# Redesigning a nanobody against succinate dehydrogenase

The target was the succinate dehydrogenase flavoprotein subunit from Rhodobacterales, possibly just one domain of it.

Target sequence: MTLISRHKIPALALVAGLVLAACSPQAQDRIARDAARSTVNRVVTDRFPGVPVEPAINCIIDNASATQIYALAGDSVTGPTESTVEIVRDIVSKRETLTCLAAEGLPALIR

Starting nanobody, numbered sequentially along the chain: DVQLQASGGGSVQAGGSLRLSCVASQNVDFFLAVGWYRQVPGSQRERVALIELDDIDYAGSVEGRFTISRDNAKNSIYLQMNNLKPEDSAVYYCRAVNLGDYWGQGTQVTVSS

The two are predicted to dock like this:
Amino acid sequence: MTLISRHKIPALALVAGLVLAACSPQAQDRIARDAARSTVNRVVTDRFPGVPVEPAINCIIDNASATQIYALAGDSVTGPTESTVEIVRDIVSKRETLTCLAAEGLPALIR
Amino acid sequence: DVQLQASGGGSVQAGGSLRLSCVASQNVDFFLAVGWYRQVPGSQRERVALIELDDIDYAGSVEGRFTISRDNAKNSIYLQMNNLKPEDSAVYYCRAVNLGDYWGQGTQVTVSS
Repeated sequence: MTLISRHKIPALALVAGLVLAACSPQAQDRIARDAARSTVNRVVTDRFPGVPVEPAINCIIDNASATQIYALAGDSVTGPTESTVEIVRDIVSKRETLTCLAAEGLPALIR
Repeated sequence: DVQLQASGGGSVQAGGSLRLSCVASQNVDFFLAVGWYRQVPGSQRERVALIELDDIDYAGSVEGRFTISRDNAKNSIYLQMNNLKPEDSAVYYCRAVNLGDYWGQGTQVTVSS
């Protein structure tokens, strides 16, 4: 009876190892992106009044580098600064971000 | 926090040329769209020329005579106006749009017959 329990220990350890390895990078990325969204929400609301906030957040987060995401995530804890605003300005200046904003219907401002 | 300063207006005879300039306080490639608009007193402001990403659009009344451009190194937007007509007389405003919507203070263009 005890031999059956012993055989399951190696299989459980393999499954646990695979689960940890498979979830760790995706879970960290998801947590960082969620925190970065909070920072970006504050920056857009405070520094870009009148902008549709949700489309702007999506376009900014989707086109940020990993380094920028982690910086923005850190600012969610301490609060946004001028360097935070510069990170957002850098992301918005990317052609990919501008194309995203255009596709989300922000051109209503262009008429 | 974004400011646009328009200049280059003045008085010219019909058939003449002017070049309007608009200097931005930020890099102009930071904008989704940049353009020039004009307004005659008592009328609605009308779009003259627009650059949206890489697409350029002109009002039919100015197509072939006016050329919009931008120079990222100088943070500037230009409107070259050729073969000017009295009906082109107006206050010309530059506009820039990204997350916000920004307007220059305007520059007067007067075309005499």

All structures and binding effects here were predicted by computer, and none was measured in an experiment.

## L50R and L99Y

The first variant changed two binder leucines. Leu50 in CDR2 rested against target Ile110, while Leu99 in CDR3 nestled among target Phe48, Val51, Val92 and Leu101. Together, the changes were predicted to weaken binding. No reliable bound structure emerged, and either the added charge or the bulky ring could have been responsible.

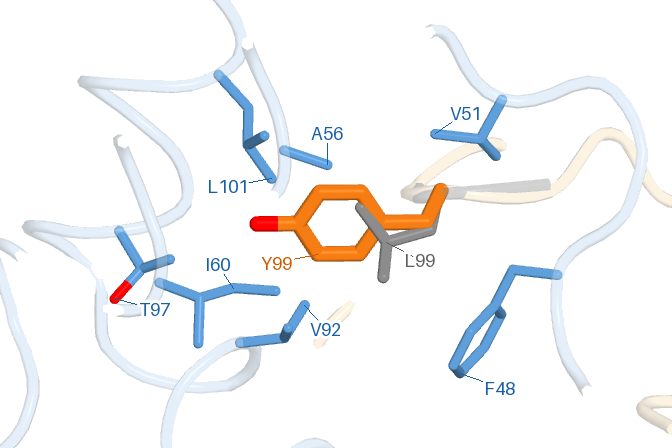
L99Y overlaid on the parent's pose near target Phe48, Val51, Val92 and Leu101, with the old side chain gray, the new one orange and target residues blue. Only one of the repeated predictions is pictured each time, with dashes for its possible hydrogen bonds; the text goes by what most predictions agree on, which may be fewer bonds.

## L99F

With the starting design still the parent, Leu99 alone became phenylalanine in its hydrophobic pocket. Predicted binding was weaker, and the variant's placement was uncertain. Phenylalanine is also nonpolar, so its size or flat shape was the likelier problem.

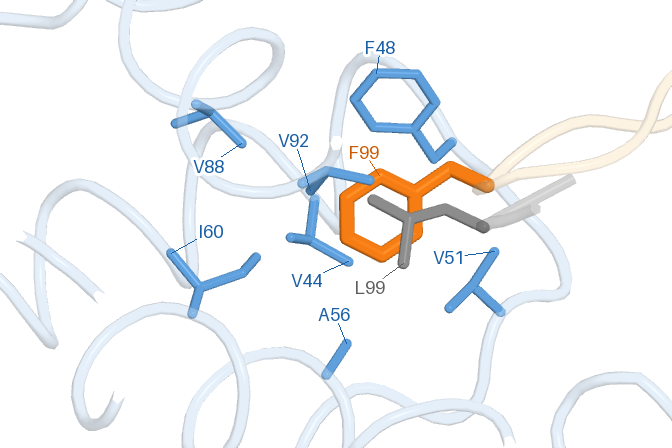
L99F with target Phe48, Val51, Ile60 and Val92.

## D29L

Asp29 in the binder's CDR1 only grazed target Ser93. Replacing it with leucine was predicted to be neutral, so the parent stayed. The leucine brushed target Leu98, and binder Arg70 came near the like-charged target Arg95. Position 29 was probably too peripheral to matter much.

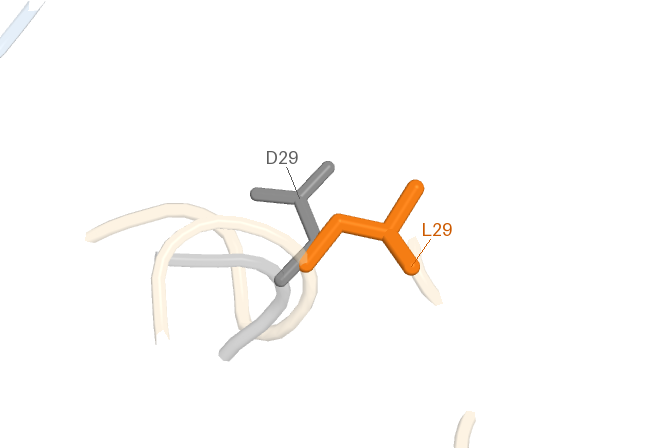
D29L, with no target residue close enough to draw.

## L53I and L99I

Binder Leu53 in CDR2 lay against target Leu98, and binder Leu99 filled the pocket by target Phe48. Turning both into isoleucine was predicted to be deleterious and left no dependable model of the complex. Isoleucine branches closer to the backbone, which may have disturbed packing at either site.

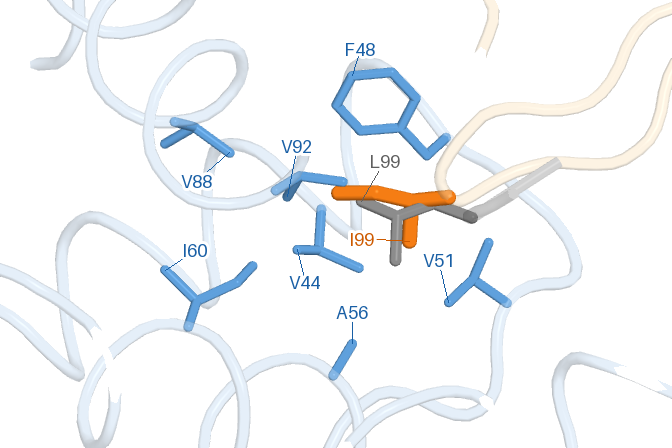
L99I with target Phe48, Val51, Ile60 and Val92.

## E52W

Glu52 in the binder's CDR2 made glancing contact with target Pro107 and Ile110. Tryptophan here was predicted to weaken binding. The binding mode became unclear, perhaps because the large double ring was hard to accommodate.

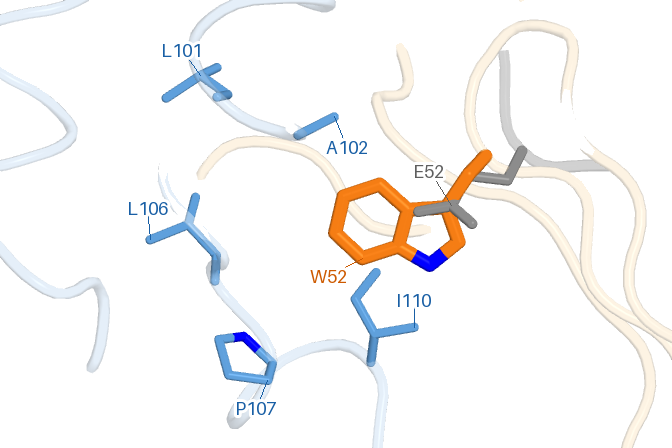
E52W with target Ala102, Leu106, Pro107 and Ile110.

## F30Y and L99F

This variant added a hydroxyl to CDR1 Phe30, which leaned on target Ser93, and again replaced the pocket-filling Leu99 with phenylalanine. Predicted binding was weaker, with no trustworthy pose. L99F had been unfavorable alone, so the pair revealed little about Tyr30.

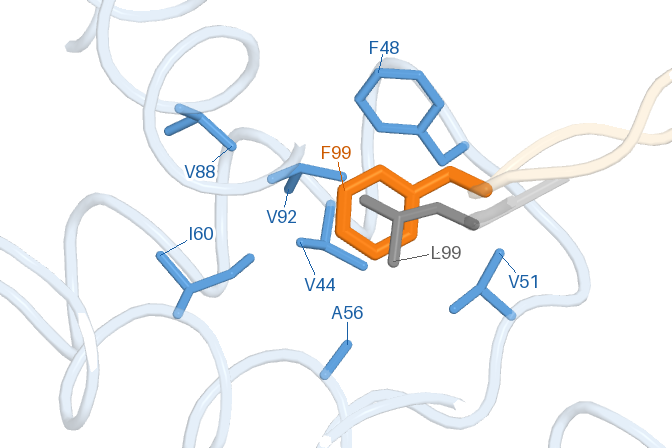
L99F from the double variant, with target Phe48, Val51, Ile60 and Val92.

## L53S

Binder Leu53, the partner of target Leu98, became serine. The change was predicted to be deleterious, and the nanobody could not be placed reliably. A small polar side chain probably could not replace the leucine-to-leucine contact.

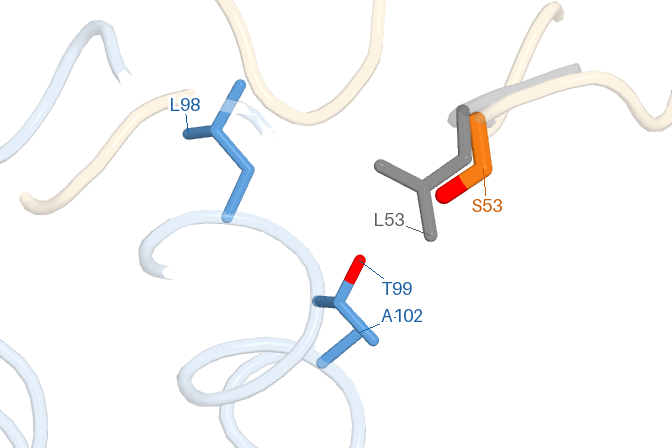
L53S overlaid on the parent's pose, with target Leu98, Thr99 and Ala102.

## L99K

Lysine took the place of binder Leu99 among target Phe48, Val51, Val92 and Leu101. It was predicted to weaken binding. No convincing complex formed in the model, plausibly because burying a charge among nonpolar side chains is costly.

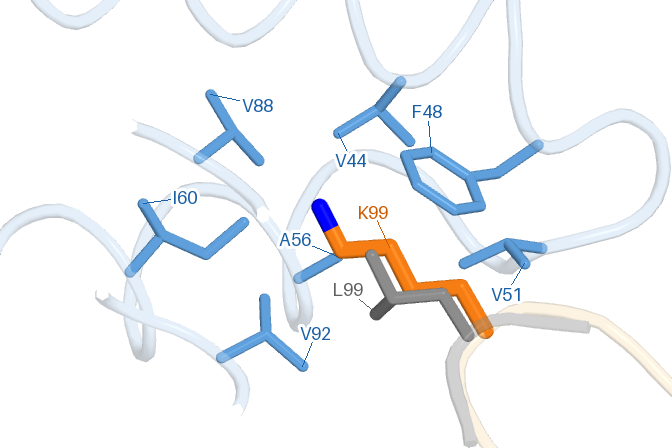
L99K overlaid on the parent's pose, with target Phe48, Val51 and Val92.

## L99Q

The same pocket leucine became glutamine, which is uncharged and similar in size. Predicted binding was weaker, and the pose was again unresolved. The amide likely gave up hydrogen bonds to water without finding replacements in the pocket.

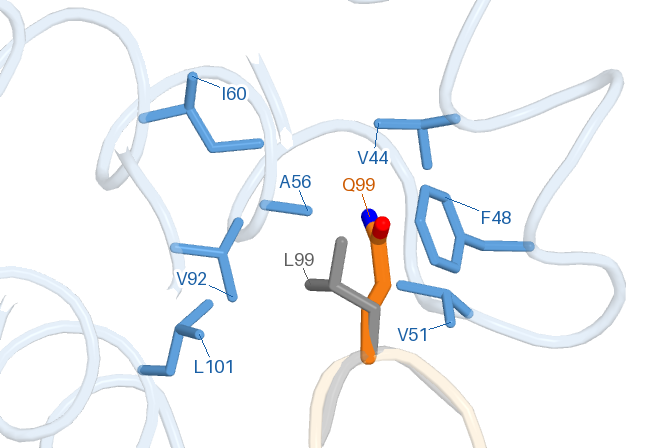
L99Q overlaid on the parent's pose, with target Phe48, Val51, Val92 and Leu101.

## D54S and Y102L

Binder Asp54 in CDR2 formed a salt bridge with target Arg95, while Tyr102 in CDR3 skimmed target Phe48. Changing them to serine and leucine was predicted to be deleterious and gave no well-defined complex. Losing the charge pair was a plausible cause, but neither change was tested alone.

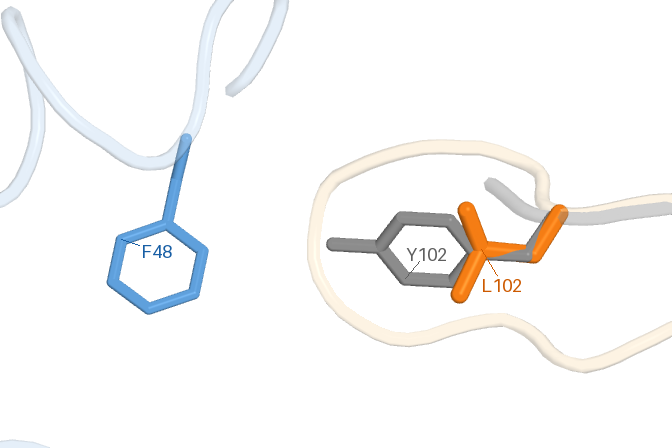
Y102L overlaid on the parent's pose, with target Phe48.

## A33M

Ala33 in the binder's CDR1 touched target Ile110 with its methyl group. Methionine here was predicted to strengthen binding, and this variant became the parent. Met33 kept the same partner, and its longer, flexible side chain probably covered the isoleucine more fully.

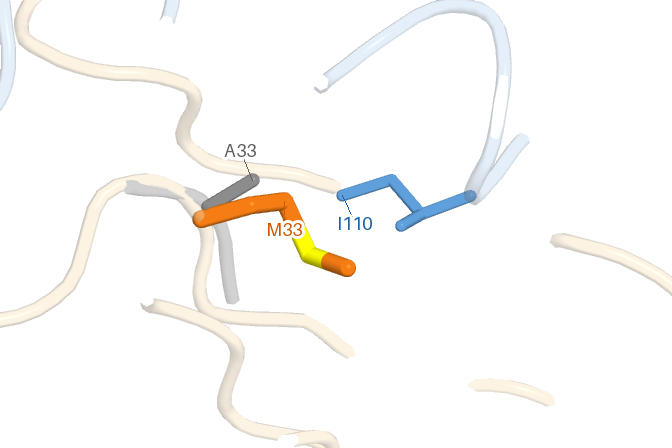
A33M with target Ile110.

## F30G

Next, binder Phe30 lost the ring that rested on target Ser93. Predicted binding was stronger with glycine, and the change was carried forward alongside Met33. Gly30 only brushed target Val92, Ser93 and Leu98, so new packing did not explain the gain. Removing the ring may have relieved crowding or let CDR1 settle more comfortably.

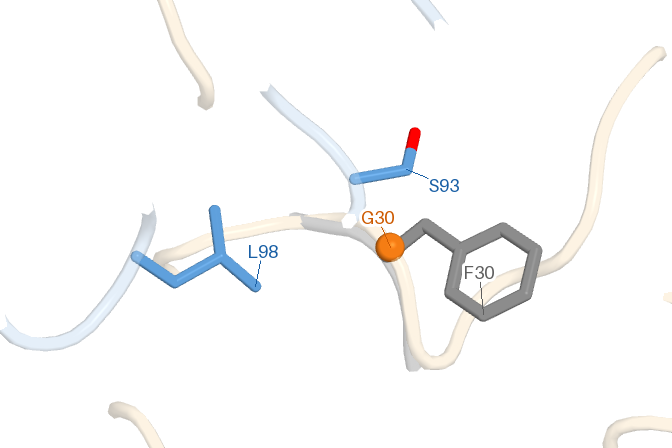
F30G with target Ser93 and Leu98.

## G30Y

Tyrosine then replaced binder Gly30, which lightly touched target Val92, Ser93 and Leu98. This was predicted to weaken binding sharply, so glycine stayed. Tyr30 pressed against Ser93 much as phenylalanine had. Both aromatic residues fared worse than glycine, suggesting that this spot needed room or backbone flexibility more than contact.

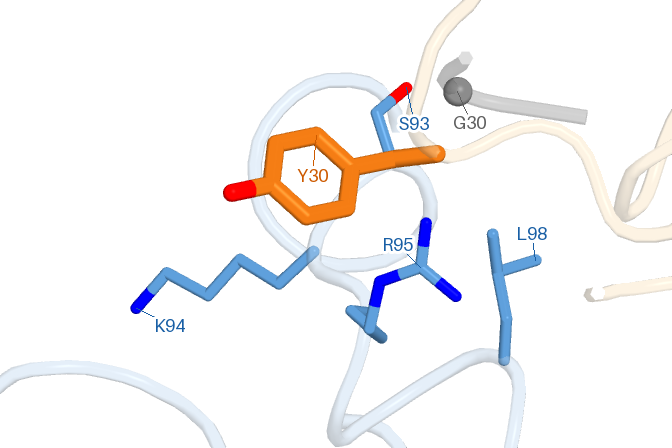
G30Y with target Ser93, Lys94, Arg95 and Leu98.

## E52Y

In the current parent, binder Glu52 lay against target Pro107 and formed a salt bridge with target Arg111. Tyrosine left predicted binding essentially unchanged and was not kept. Its ring met target Ala102, Pro107 and Ile110, but the salt bridge disappeared, as did binder Leu32's contact with Pro107. The gains and losses may have canceled out.

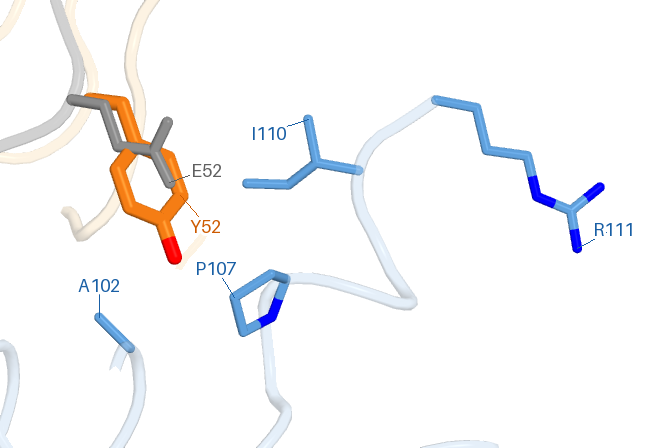
E52Y with target Ala102, Pro107, Ile110 and Arg111.

## L50P and E52L

Two CDR2 residues changed together: Leu50, which by now only grazed target Arg111, and Glu52, which contacted target Pro107 and Arg111. The pair was predicted to be beneficial and joined Gly30 and Met33 in the new parent.

Pro50 made no consistent target contact, while Leu52 sat on Pro107 without the salt bridge. Binder Arg95 shifted its hydrogen bond from the backbone of target Ile110 to that of Arg111, and binder Leu32 lost touch with target Leu98. Leucine may have suited the nonpolar proline surface while Pro50 reshaped CDR2, but this variant could not separate their effects.

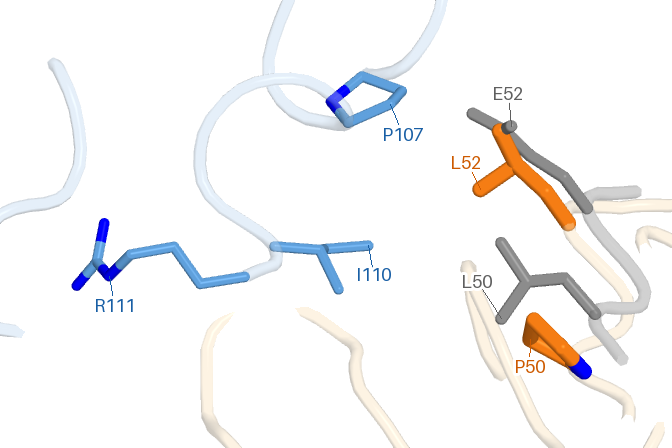
E52L and L50P with target Pro107, Ile110 and Arg111.

## P50L

Binder Pro50, which had no lasting contact with the target, reverted to leucine while Leu52 remained. Predicted binding was weaker, so proline stayed. Leu50 found no steady partner either. Binder Tyr37 gained a hydrogen bond to the backbone of target Arg111, and binder Leu32 lost its contact with target Leu106. Proline therefore seemed to help indirectly, perhaps by constraining the backbone.

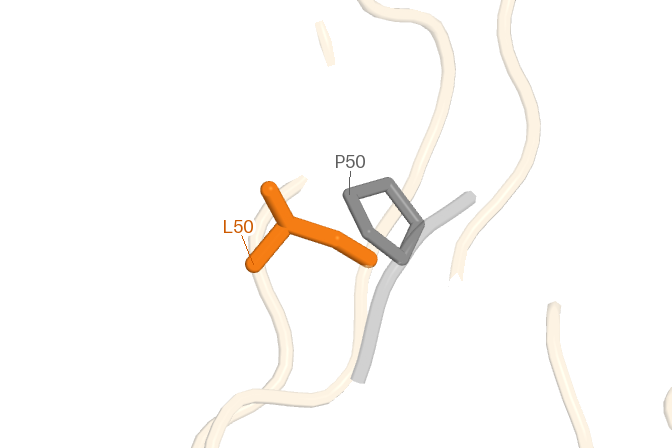
P50L, with no target residue near enough to show.

## L99I

Binder Leu99, still surrounded by target Phe48, Val51, Val92 and Leu101, became isoleucine. The change was predicted to be neutral, and the parent was retained. Ile99 kept all four partners, consistent with a pocket suited to aliphatic side chains of this size. That cast suspicion on L53I in the earlier double variant, although the parent had since changed.

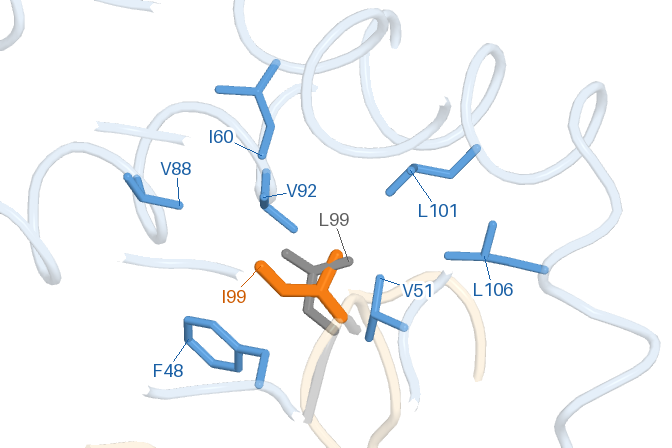
L99I with target Phe48, Val51, Val92 and Leu101.

## The final design

The best design combined F30G, A33M, L50P and E52L. Its predicted binding was much stronger than the starting nanobody's, and its interface was modelled with moderate confidence.

Final sequence: DVQLQASGGGSVQAGGSLRLSCVASQNVDGFLMVGWYRQVPGSQRERVAPILLDDIDYAGSVEGRFTISRDNAKNSIYLQMNNLKPEDSAVYYCRAVNLGDYWGQGTQVTVSS

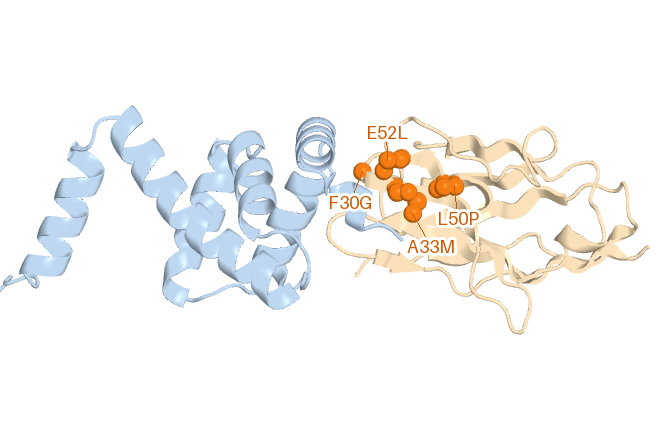
The final complex, with the target pale blue, the binder pale orange and the side chains that differ from the start as orange spheres.

## What this target wants from a binder

The predictions favored a largely hydrophobic interface. At binder position 99, leucine or isoleucine suited the pocket of target Phe48, Val51, Val92 and Leu101, while phenylalanine, lysine and glutamine were disfavored. Binder Leu53 on target Leu98 was preferred to serine. Methionine at 33 improved on alanine against target Ile110, which binder Val97 also contacted. Binder Leu32 covered target Ala102, Leu106 and Pro107, and Leu52 joined it on Pro107. Tryptophan at 52 was unfavorable in the starting design.

Polar contacts completed the modelled interface. Binder Asp1 and Asp54 paired with target Arg89 and Arg95, respectively, and binder Arg95 hydrogen-bonded to the backbone of target Arg111. These looked worth preserving, though none was tested in isolation.

Two positions appeared to help with little or no direct contact. The predictions favored proline at 50 alongside Leu52, and glycine at 30, where an aromatic ring against target Ser93 was best avoided.